Antibody substitutions against a lytic transglycosylase domain protein

The target was a bacterial lytic transglycosylase domain-containing protein, possibly a single domain of it: MLGWMAPMMGKLEALYNLPAGLLRSVALTESGGNQFAVSGAGAQGLFQFMPGTARDMGLRGNDVFDPIKSAEAAARYLSMLLQKNGGDLNKTLAS

The starting antibody Fv, with heavy chain (HC) and light chain (LC) each numbered sequentially: VH: EVKLLESGGGLVKPGGSLKLSCTASGITIRYYYMSWVRQIPEKRLEWVASINADGSTYYPDSVAGRFTISRDNVRNILYLQMSSLRSEDTALYYCARDANLNYWGQGTLVTVSS VL: DIVMTQAAFSNPVTLGTSASISCRSTKSLVFLPGLTLLYWYLQKPGQSPQLLIYQASNRASGVPNRFSSSGSGTDFTLRISRVEAEDVGVYYCAQNLEVPYTFGGGTKLEIK

Modelled complex:
């Protein structure tokens, strides 16, 4: 269900220095591609942001359920984590 | 602190080749979008090459087929291999880090002249 | 190719007053709502370019808030309030929407 977002996700990956395909992979792993997903622990949206993390990334109100806004925020967040972890993708994804 | 230092510039005849280096300190370049941008002596800036974190490369038509961007992640060095050089390639060549070009080196001068 | 157009010269300004620098693109630079791929760089005399504004509205680290950028998808303005002597140099706009990435010709800011 993420095919329509593929070109946009590819550009975001380039803009934020992320491996190609990473955003789609994370979205599928976290929510199965469901932009309205909410976990028992309160993680929300396509990329399963916890509310505090969503706020830190600038997502307000129901922004976390907007797949476009959520994808941009996720790209920025993953880039920050990847840089913090010295480029170690596995350690970055564990967080 | 991130520092980028270009080297390898010099005087070369038309048709010649030259390999530029950009040594990075303070970060690894492995995971960054990296670029070369050149400046014609008066003021024009021209993007010349980029390499994405996954190794994909991009060039404008003006240098495609003649220039190759690459990197050595072990030595933390970005390269620009230039061949079939022309007088219009004369410029100060900068390396720059990330897709926003947030950090620039000091540049290395390439002069292509008979 | 997306052409970025700037006037070569701004009017000289008095220290402490405002300056504006214009940039036009031949194509909209809006990638997504709220994400416009327009960039501003300053090259001070004898120095390398430095990033001022990324993605149309975000100031780079260390850039004072007297620098701001506004505009639509094709017409952009860099505004410098309370111009200081250190602001002298050439201001370039650029786009990162599509290959080839392109720069404007630069606008020189001069102090009276």
């Amino acid at each position: 269900m993420l095919g329509w977002m593929a070109p946009m996700m590819g550009k975001l990956e380039a803009l934020y220095n992320l491996p190609a395909g990473l955003l789609r992979s994370v979205a599928l792993t976290e929510s199965g591609g469901n932009q309205f997903a909410v976990s028992g622990a309160g993680a929300q949206g396509l990329f399963q942001f916890m509310p505090g993390t969503a706020r830190d990334m600038g997502l307000r109100g129901n922004d976390v359920f907007d797949p476009i806004k959520s994808a941009e925020a996720a790209a920025r967040y993953l880039s920050m984590l990847l840089q913090k972890n010295g480029g170690d993708l596995n350690k970055t994804l564990a967080s | 602190e991130v520092k980028l230092l270009e080297s390898g510039g010099g005087l070369v005849k038309p048709g010649g080749s030259l390999k530029l280096s950009c040594t990075a300190s303070g970060i690894t370049i492995r995971y960054y979008y990296m670029s070369w941008v050149r400046q014609i002596p008066e003021k024009r800036l021209e993007w010349v090459a980029s390499i994405n974190a996954d190794g994909s490369t991009y060039y404008p038509d003006s240098v495609a087929g003649r220039f190759t961007i690459s990197r050595d992640n072990v030595r933390n060095i970005l390269y620009l291999q230039m061949s079939s050089l022309r007088s219009e390639d004369t410029a100060l060549y900068y390396c720059a880090r990330d897709a926003n070009l947030n950090y620039w080196g000091q540049g290395t001068l390439v002069t292509v002249s008979s | 190719d997306i052409v970025m157009t700037q006037a070569a010269f701004s009017n000289p300004v008095t220290l402490g007053t405002s300056a504006s620098i214009s940039c036009r693109s031949t194509k909209s630079l809006v990638f997504l709502p709220g994400l416009t791929l327009l960039y501003w760089y300053l090259q001070k005399p004898g120095q390398s370019p430095q990033l001022l504004i990324y993605q149309a509205s975000n100031r780079a680290s260390g850039v004072p808030n007297r620098f701001s950028s506004s505009g639509s998808g094709t017409d952009f303005t860099l505004r410098i309030s309370r111009v200081e002597a250190e602001d002298v140099g050439v201001y370039y706009c650029a786009q990162n929407l599509e290959v080839p990435y392109t720069f404007g010709g630069g606008t020189k800011l001069e102090i009276k």

Every structure and every effect on binding described here was predicted by computation, not measured.

The first step combined HC A99F, in CDR-H3, with LC L37R, in CDR-L1. Both original residues lay against target Leu15. The pair was flagged for a possible large loss of predicted affinity, and the starting sequence remained the working design. The variant could not be placed reliably on the target. A bulky ring may have crowded Leu15, or a charge may have suited its nonpolar surface poorly.

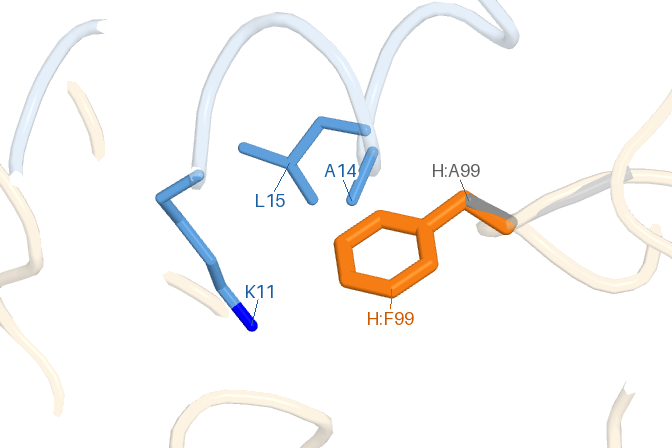
HC A99F overlaid on the earlier pose near target Lys11, Ala14 and Leu15, with the old side chain gray, the new one orange and target residues blue. The close-ups each come from a single predicted structure, whose polar contacts are dashed; the text counts only contacts that most of the models share.

The second step was LC L97K, in CDR-L3, where the backbone of Leu97 hydrogen-bonded to target Lys11. Taken alone, this variant was predicted to bind about as tightly as the working design, and it was not kept. The hydrogen bond survived, while LC Leu32 gained contact with target Glu72 and LC Phe31 lost target Leu15. A bond made by the backbone can outlast a change of side chain, which probably explains the tolerance.

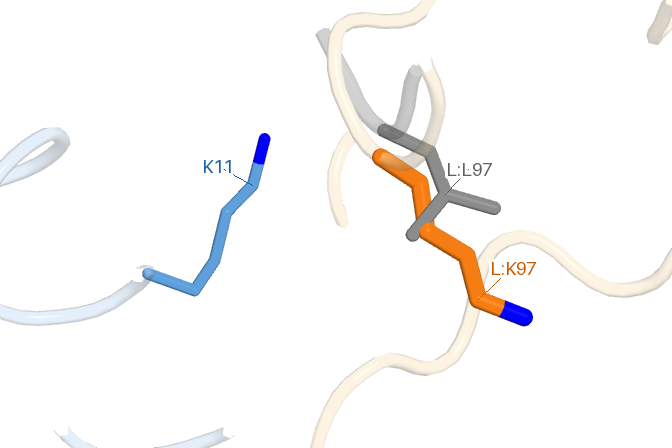
LC L97K beside target Lys11.

The third step joined HC D98E, in CDR-H3, to LC F31L, L32I and L37F, in CDR-L1. HC Asp98 grazed target Asn17. LC Phe31 covered target Met8, Lys11, Leu12 and Leu15, LC Leu32 met target Met8 and Ile68, and LC Leu37 met target Leu15. The set was judged a likely major setback and was dropped. No dependable binding mode emerged. All three LC replacements were hydrophobic, so shape may have mattered here, although the HC substitution could also have been responsible.

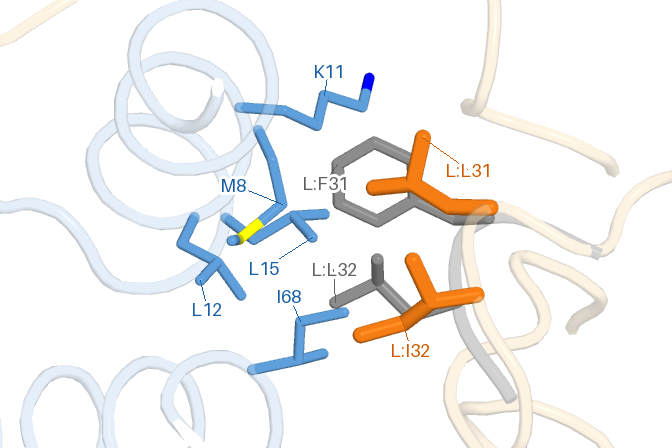
LC F31L and L32I overlaid on the earlier pose near target Met8, Lys11, Leu12, Leu15 and Ile68.

The fourth step paired HC D98S with LC F31R, replacing the light touch on target Asn17 and the ring spanning target Met8 to Leu15. The modelled effect on the target was a probable severe impairment, so neither was retained. The position of the antibody was again uncertain. Arginine would bring a positive charge onto a largely nonpolar helix face and close to target Lys11, a plausible cause that was not tested separately.

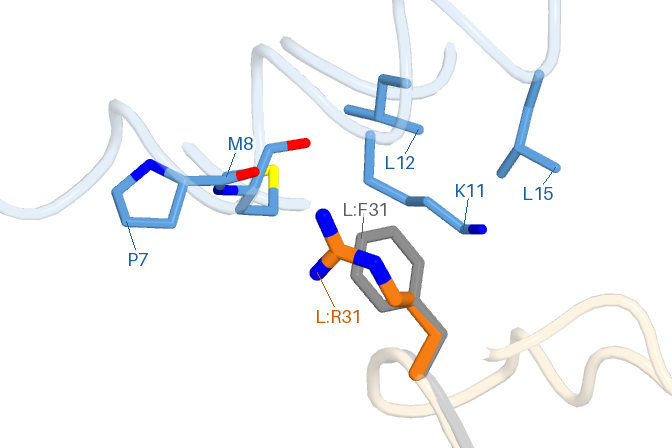
LC F31R overlaid on the earlier pose near target Pro7, Met8, Lys11, Leu12 and Leu15.

The fifth step, LC L32N, changed the leucine resting on target Met8 and Ile68. This mutant was expected to bind less avidly than the working design and was set aside. Its placement was too doubtful to assign contacts. Asparagine is close to leucine in size but polar, and those two hydrophobic neighbors presumably offered its amide no hydrogen-bonding partner.

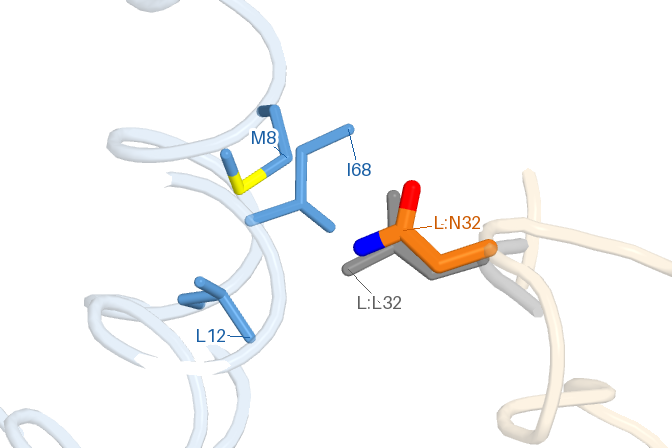
LC L32N with target Met8, Leu12 and Ile68.

The sixth step combined HC Y58E, at a CDR-H2 tyrosine without stable target contact, with LC L32V, at the same leucine. The pair was flagged for a possible gain in predicted affinity and became the working design. HC Glu58 also made no lasting contact, while LC Val32 held target Met8 and Ile68 and added Glu72. LC Pro33 now met target Lys69, LC Leu35 met target Glu72, and HC Tyr32 met target Asn17. HC Tyr31 lost target Gly87, and HC Tyr33 lost its backbone hydrogen bond to target Asn17. CDR-L1 seemed to have settled more fully against the target helix carrying Lys69 and Glu72, but neither substitution could be credited separately.

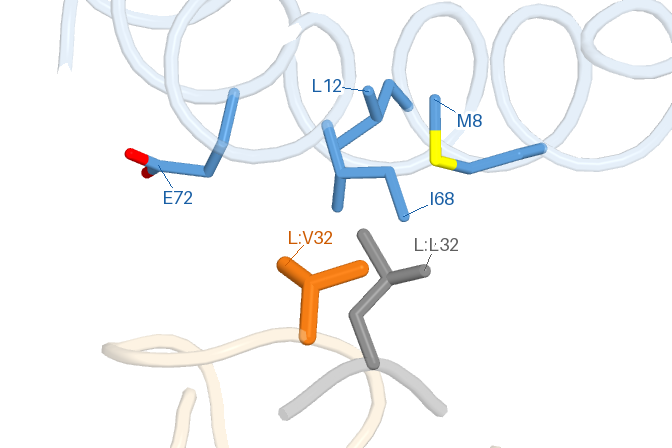
LC L32V with target Met8, Leu12, Ile68 and Glu72.

The seventh step was HC N52R, in CDR-H2, where asparagine just brushed target Ala14. By itself, it left the predicted binding about as tight as before and was not adopted. Arginine lay more fully against Ala14, but LC Leu35 lost target Glu72, so a small gain and a small loss may have cancelled.

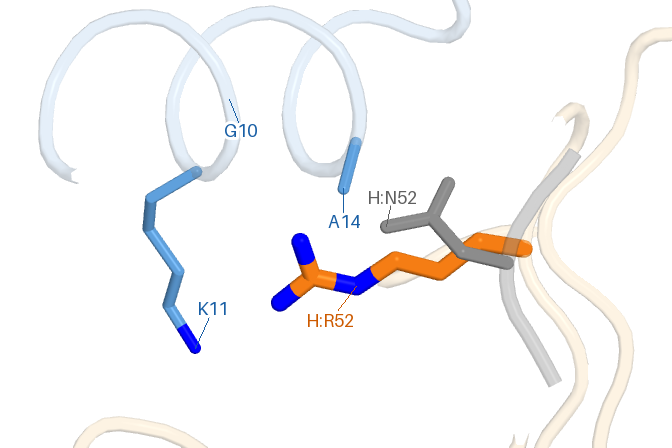
HC N52R near target Gly10, Lys11 and Ala14.

The eighth step paired HC Y32R, in CDR-H1, with LC Y101F, in CDR-L3. The HC tyrosine rested on target Asn17, and the LC tyrosine skimmed target Lys11. In prediction this was likely a wash, and the working design stood. HC Arg32 only grazed Asn17, but HC Tyr33 recovered its backbone hydrogen bond there, and LC Phe101 still skimmed Lys11. Neither the HC ring nor the LC hydroxyl appeared essential.

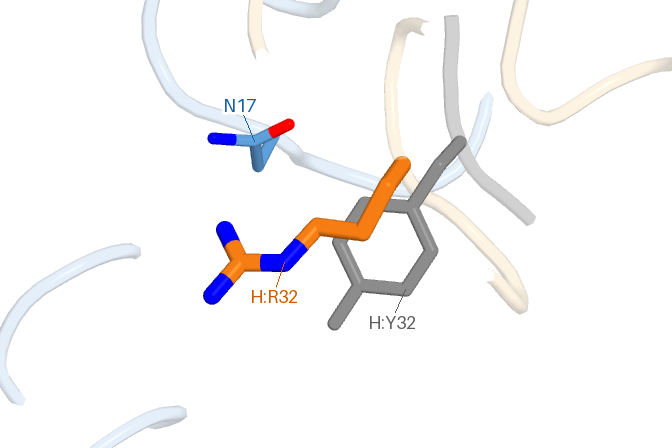
HC Y32R beside target Asn17.

The ninth step, LC Q55M, altered a CDR-L2 glutamine in marginal contact with target Leu15 and Tyr16. The computed effect was a probable improvement, and methionine entered the working design. It packed against both residues. Its flexible, nonpolar side chain has about the reach of glutamine, and probably covered the leucine and the aromatic ring without the cost of burying an amide.

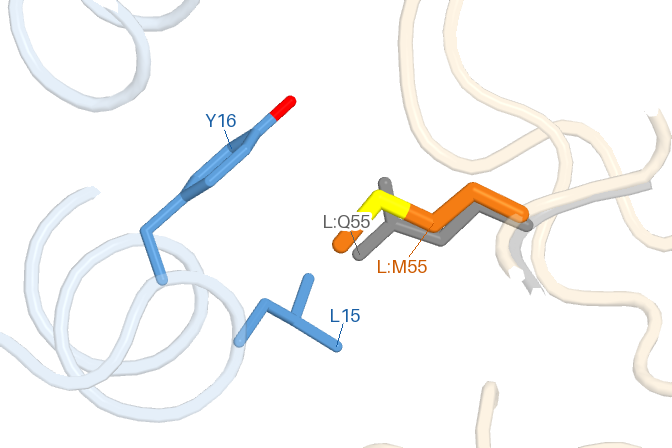
LC Q55M with target Leu15 and Tyr16.

The tenth step was LC P33V, at the CDR-L1 proline lying against target Lys69. The mutant was expected to bind less avidly than the working design, so proline stayed. Valine scarcely reached Lys69, and neighboring LC Val32 lost target Met8. Proline restricts the backbone, and the loss next door suggested that it had helped to shape the loop.

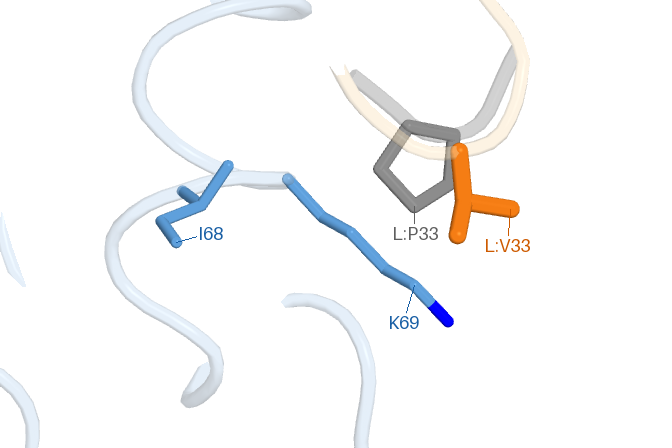
LC P33V near target Ile68 and Lys69.

The eleventh step, HC Y32S, returned to the tyrosine on target Asn17. It was flagged as possibly making no difference to predicted affinity and was not carried forward. Serine made no consistent target contact. Together with the earlier arginine variant, this implied that packing from this position contributed little.

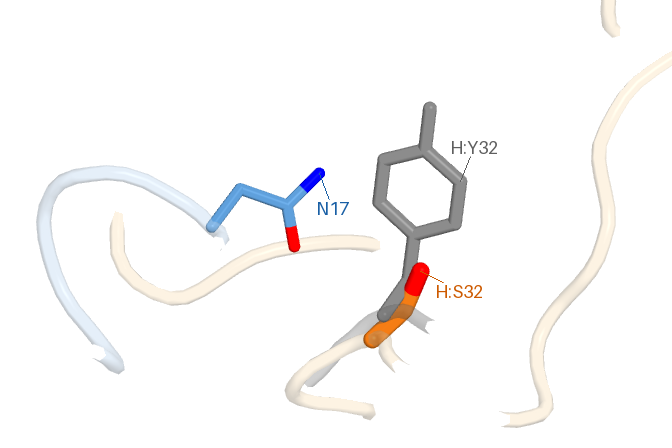
HC Y32S near target Asn17.

The twelfth step combined HC Y32T, at that same tyrosine, with LC M55V, at the methionine covering target Leu15 and Tyr16. Together they were predicted to bind far less tightly than the working design and were discarded. HC Thr32 touched Asn17 only lightly, and LC Val55 had no stable contact. Because HC position 32 had tolerated serine, valine was the likelier cause, being nonpolar but short and branched close to the backbone.

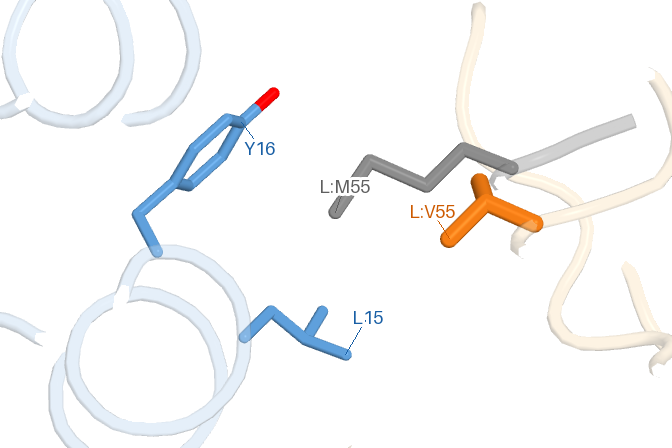
LC M55V near target Leu15 and Tyr16.

The thirteenth step made LC F31M and L37V. Phe31 spanned target Met8, Lys11, Leu12 and Leu15, and Leu37 shared the last of these. The prediction was a likely setback, and both original residues stayed. LC Met31 kept the first three contacts but lost Leu15, LC Val37 still reached it, and LC Tyr101 gained a hydrogen bond to target Lys11. Thinner coverage of the hydrophobic face may have outweighed that bond.

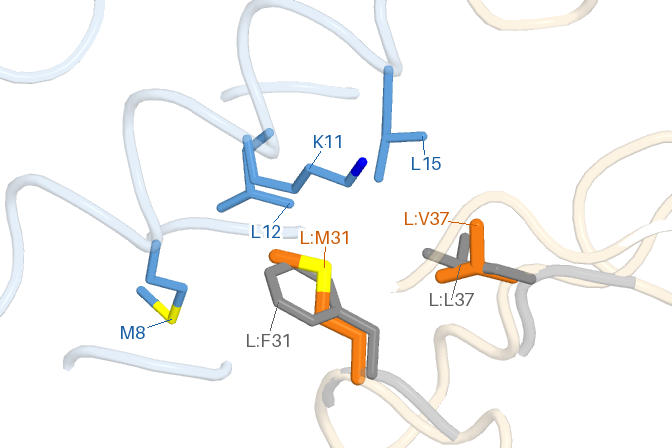
LC F31M and L37V with target Met8, Lys11, Leu12 and Leu15.

The fourteenth step, HC N52E, revisited the asparagine at the edge of target Ala14. The modelled result was a probable impairment, and it was not kept. Glutamate found no regular partner on the target. Losing so faint a contact hardly explained the result, though the tolerance of arginine hinted that negative charge was unwelcome here.

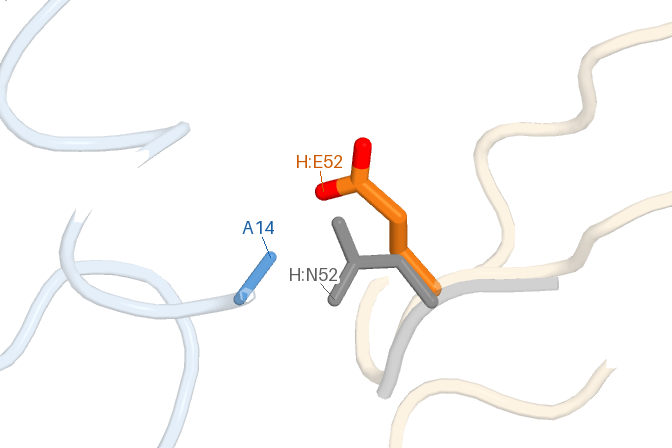
HC N52E near target Ala14.

The fifteenth step paired HC Y33V, in CDR-H1, with LC L35Y, in CDR-L1. HC Tyr33 was then resting on target Ala14, and LC Leu35 on target Glu72. This mutant was expected to bind much less avidly, leaving the working design unchanged. No trustworthy arrangement of the complex was found. Removing a ring at one site could have left a gap, and adding one at the other could have caused crowding.

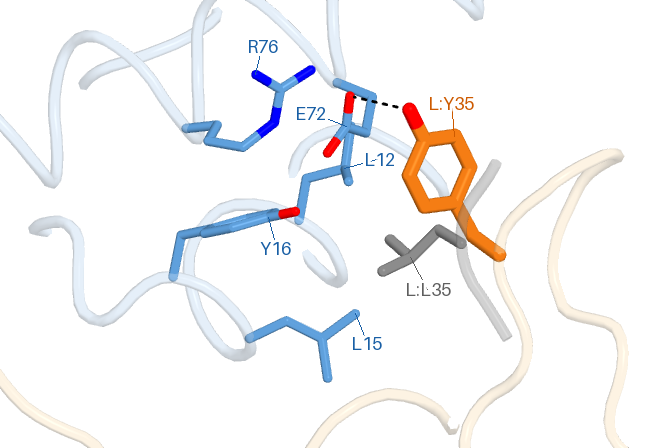
LC L35Y near target Leu12, Leu15, Tyr16, Glu72 and Arg76.

The sixteenth step combined HC Y31K, in CDR-H1, with LC F31W, V32L and G34N, in CDR-L1. HC Tyr31 and LC Gly34 had no persistent target contacts. LC Phe31 covered target Met8, Lys11, Leu12 and Leu15, and LC Val32 touched target Met8, Ile68 and Glu72. The set was flagged for a possible gain in predicted affinity, and all four entered the working design. LC Trp31 covered the same residues as phenylalanine, and the restored LC Leu32 exchanged target Glu72 for Leu12. HC Lys31 and LC Asn34 made no stable contacts. A broader ring and a longer aliphatic neighbor may have buried more hydrophobic surface, but individual contributions remained unknown.

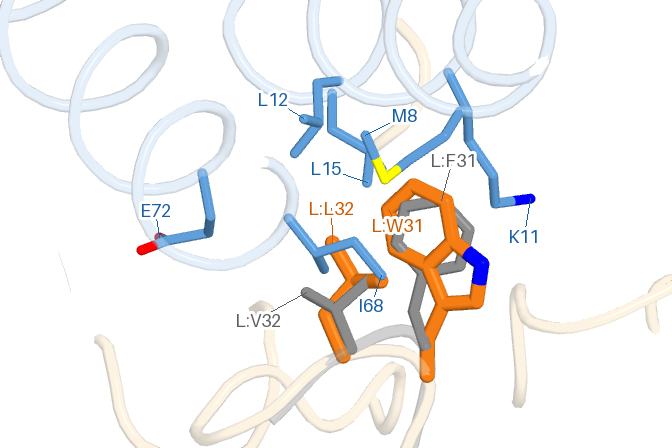
LC F31W and V32L with target Met8, Lys11, Leu12, Leu15, Ile68 and Glu72.

The seventeenth step tried HC N52R in this new background, where asparagine still brushed target Ala14. On its own, it was predicted to bind about as tightly as the working design and was passed over. Arginine now grazed target Gly10 and Lys11, and HC Asp98 gained a hydrogen bond to target Asn17. Its different placement in the two backgrounds suggested that arginine had no well-defined site.

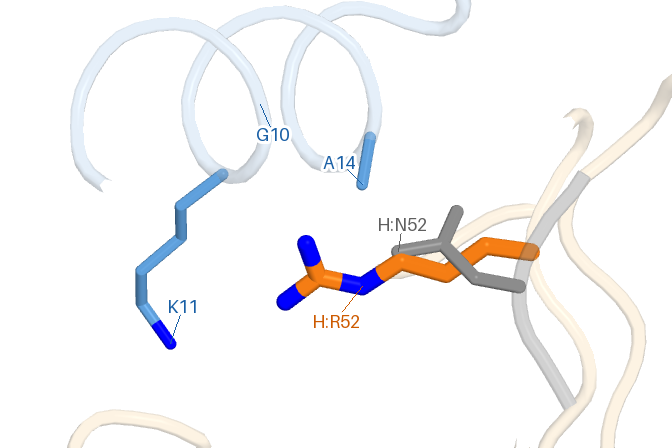
HC N52R near target Gly10, Lys11 and Ala14.

The eighteenth step made LC L35M and L37M, at the leucines touching target Glu72 and Leu15, respectively. The pair was a likely setback in prediction and was not adopted. Both contacts persisted, and LC Met35 added target Leu12, so the contacts did not account for the decline. Methionine is more flexible than leucine and may have cost more to hold in place.

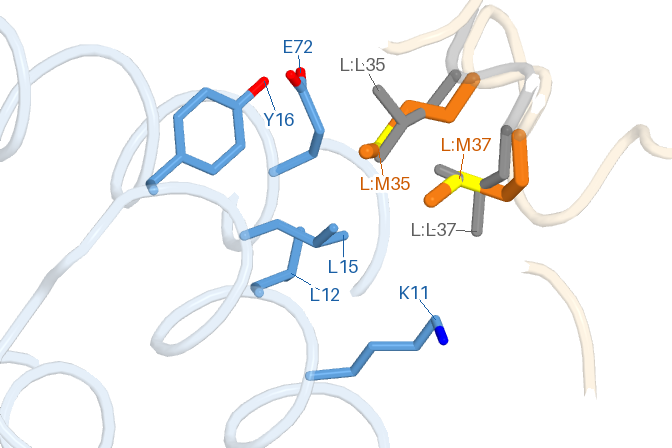
LC L35M and L37M with target Lys11, Leu12, Leu15, Tyr16 and Glu72.

The best design overall came from the sixteenth step and differed from the start by HC Y31K and Y58E and LC F31W, G34N and Q55M. It was predicted to bind far better than the starting antibody, with moderate confidence in the modelled interface.

Its sequence was: VH: EVKLLESGGGLVKPGGSLKLSCTASGITIRKYYMSWVRQIPEKRLEWVASINADGSTEYPDSVAGRFTISRDNVRNILYLQMSSLRSEDTALYYCARDANLNYWGQGTLVTVSS VL: DIVMTQAAFSNPVTLGTSASISCRSTKSLVWLPNLTLLYWYLQKPGQSPQLLIYMASNRASGVPNRFSSSGSGTDFTLRISRVEAEDVGVYYCAQNLEVPYTFGGGTKLEIK

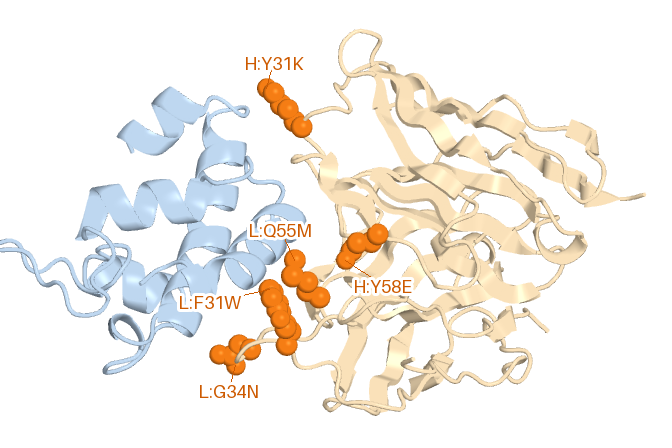
The final complex, with the target pale blue, the antibody pale orange and side chains that differ from the start as orange spheres.

The predictions favored nonpolar coverage of target Met8, Leu12, Leu15, Tyr16 and Ile68, supplied mostly by the LC. That meant a large aromatic at LC 31, leucine or valine at LC 32, proline at LC 33 against target Lys69, leucines at LC 35 and 37, and methionine at LC 55. The backbone of LC Asn96 hydrogen-bonded to target Lys11. In the HC, small Ala99 fitted against target Ala14 and Leu15, Asn100 hydrogen-bonded to the Leu15 backbone, and Asp98 and Tyr32 met target Asn17. HC 32 and LC 97 tolerated quite different side chains.

Single substitutions argued against a polar amide at LC 32, valine in place of the proline at LC 33, and glutamate at HC 52. Less certainly, since they were tested only in combinations, the predictions also disfavored arginine or smaller side chains at LC 31 and 37, a short side chain at LC 55, methionines at LC 35 and 37, and added rings at HC 99, LC 35 or LC 37.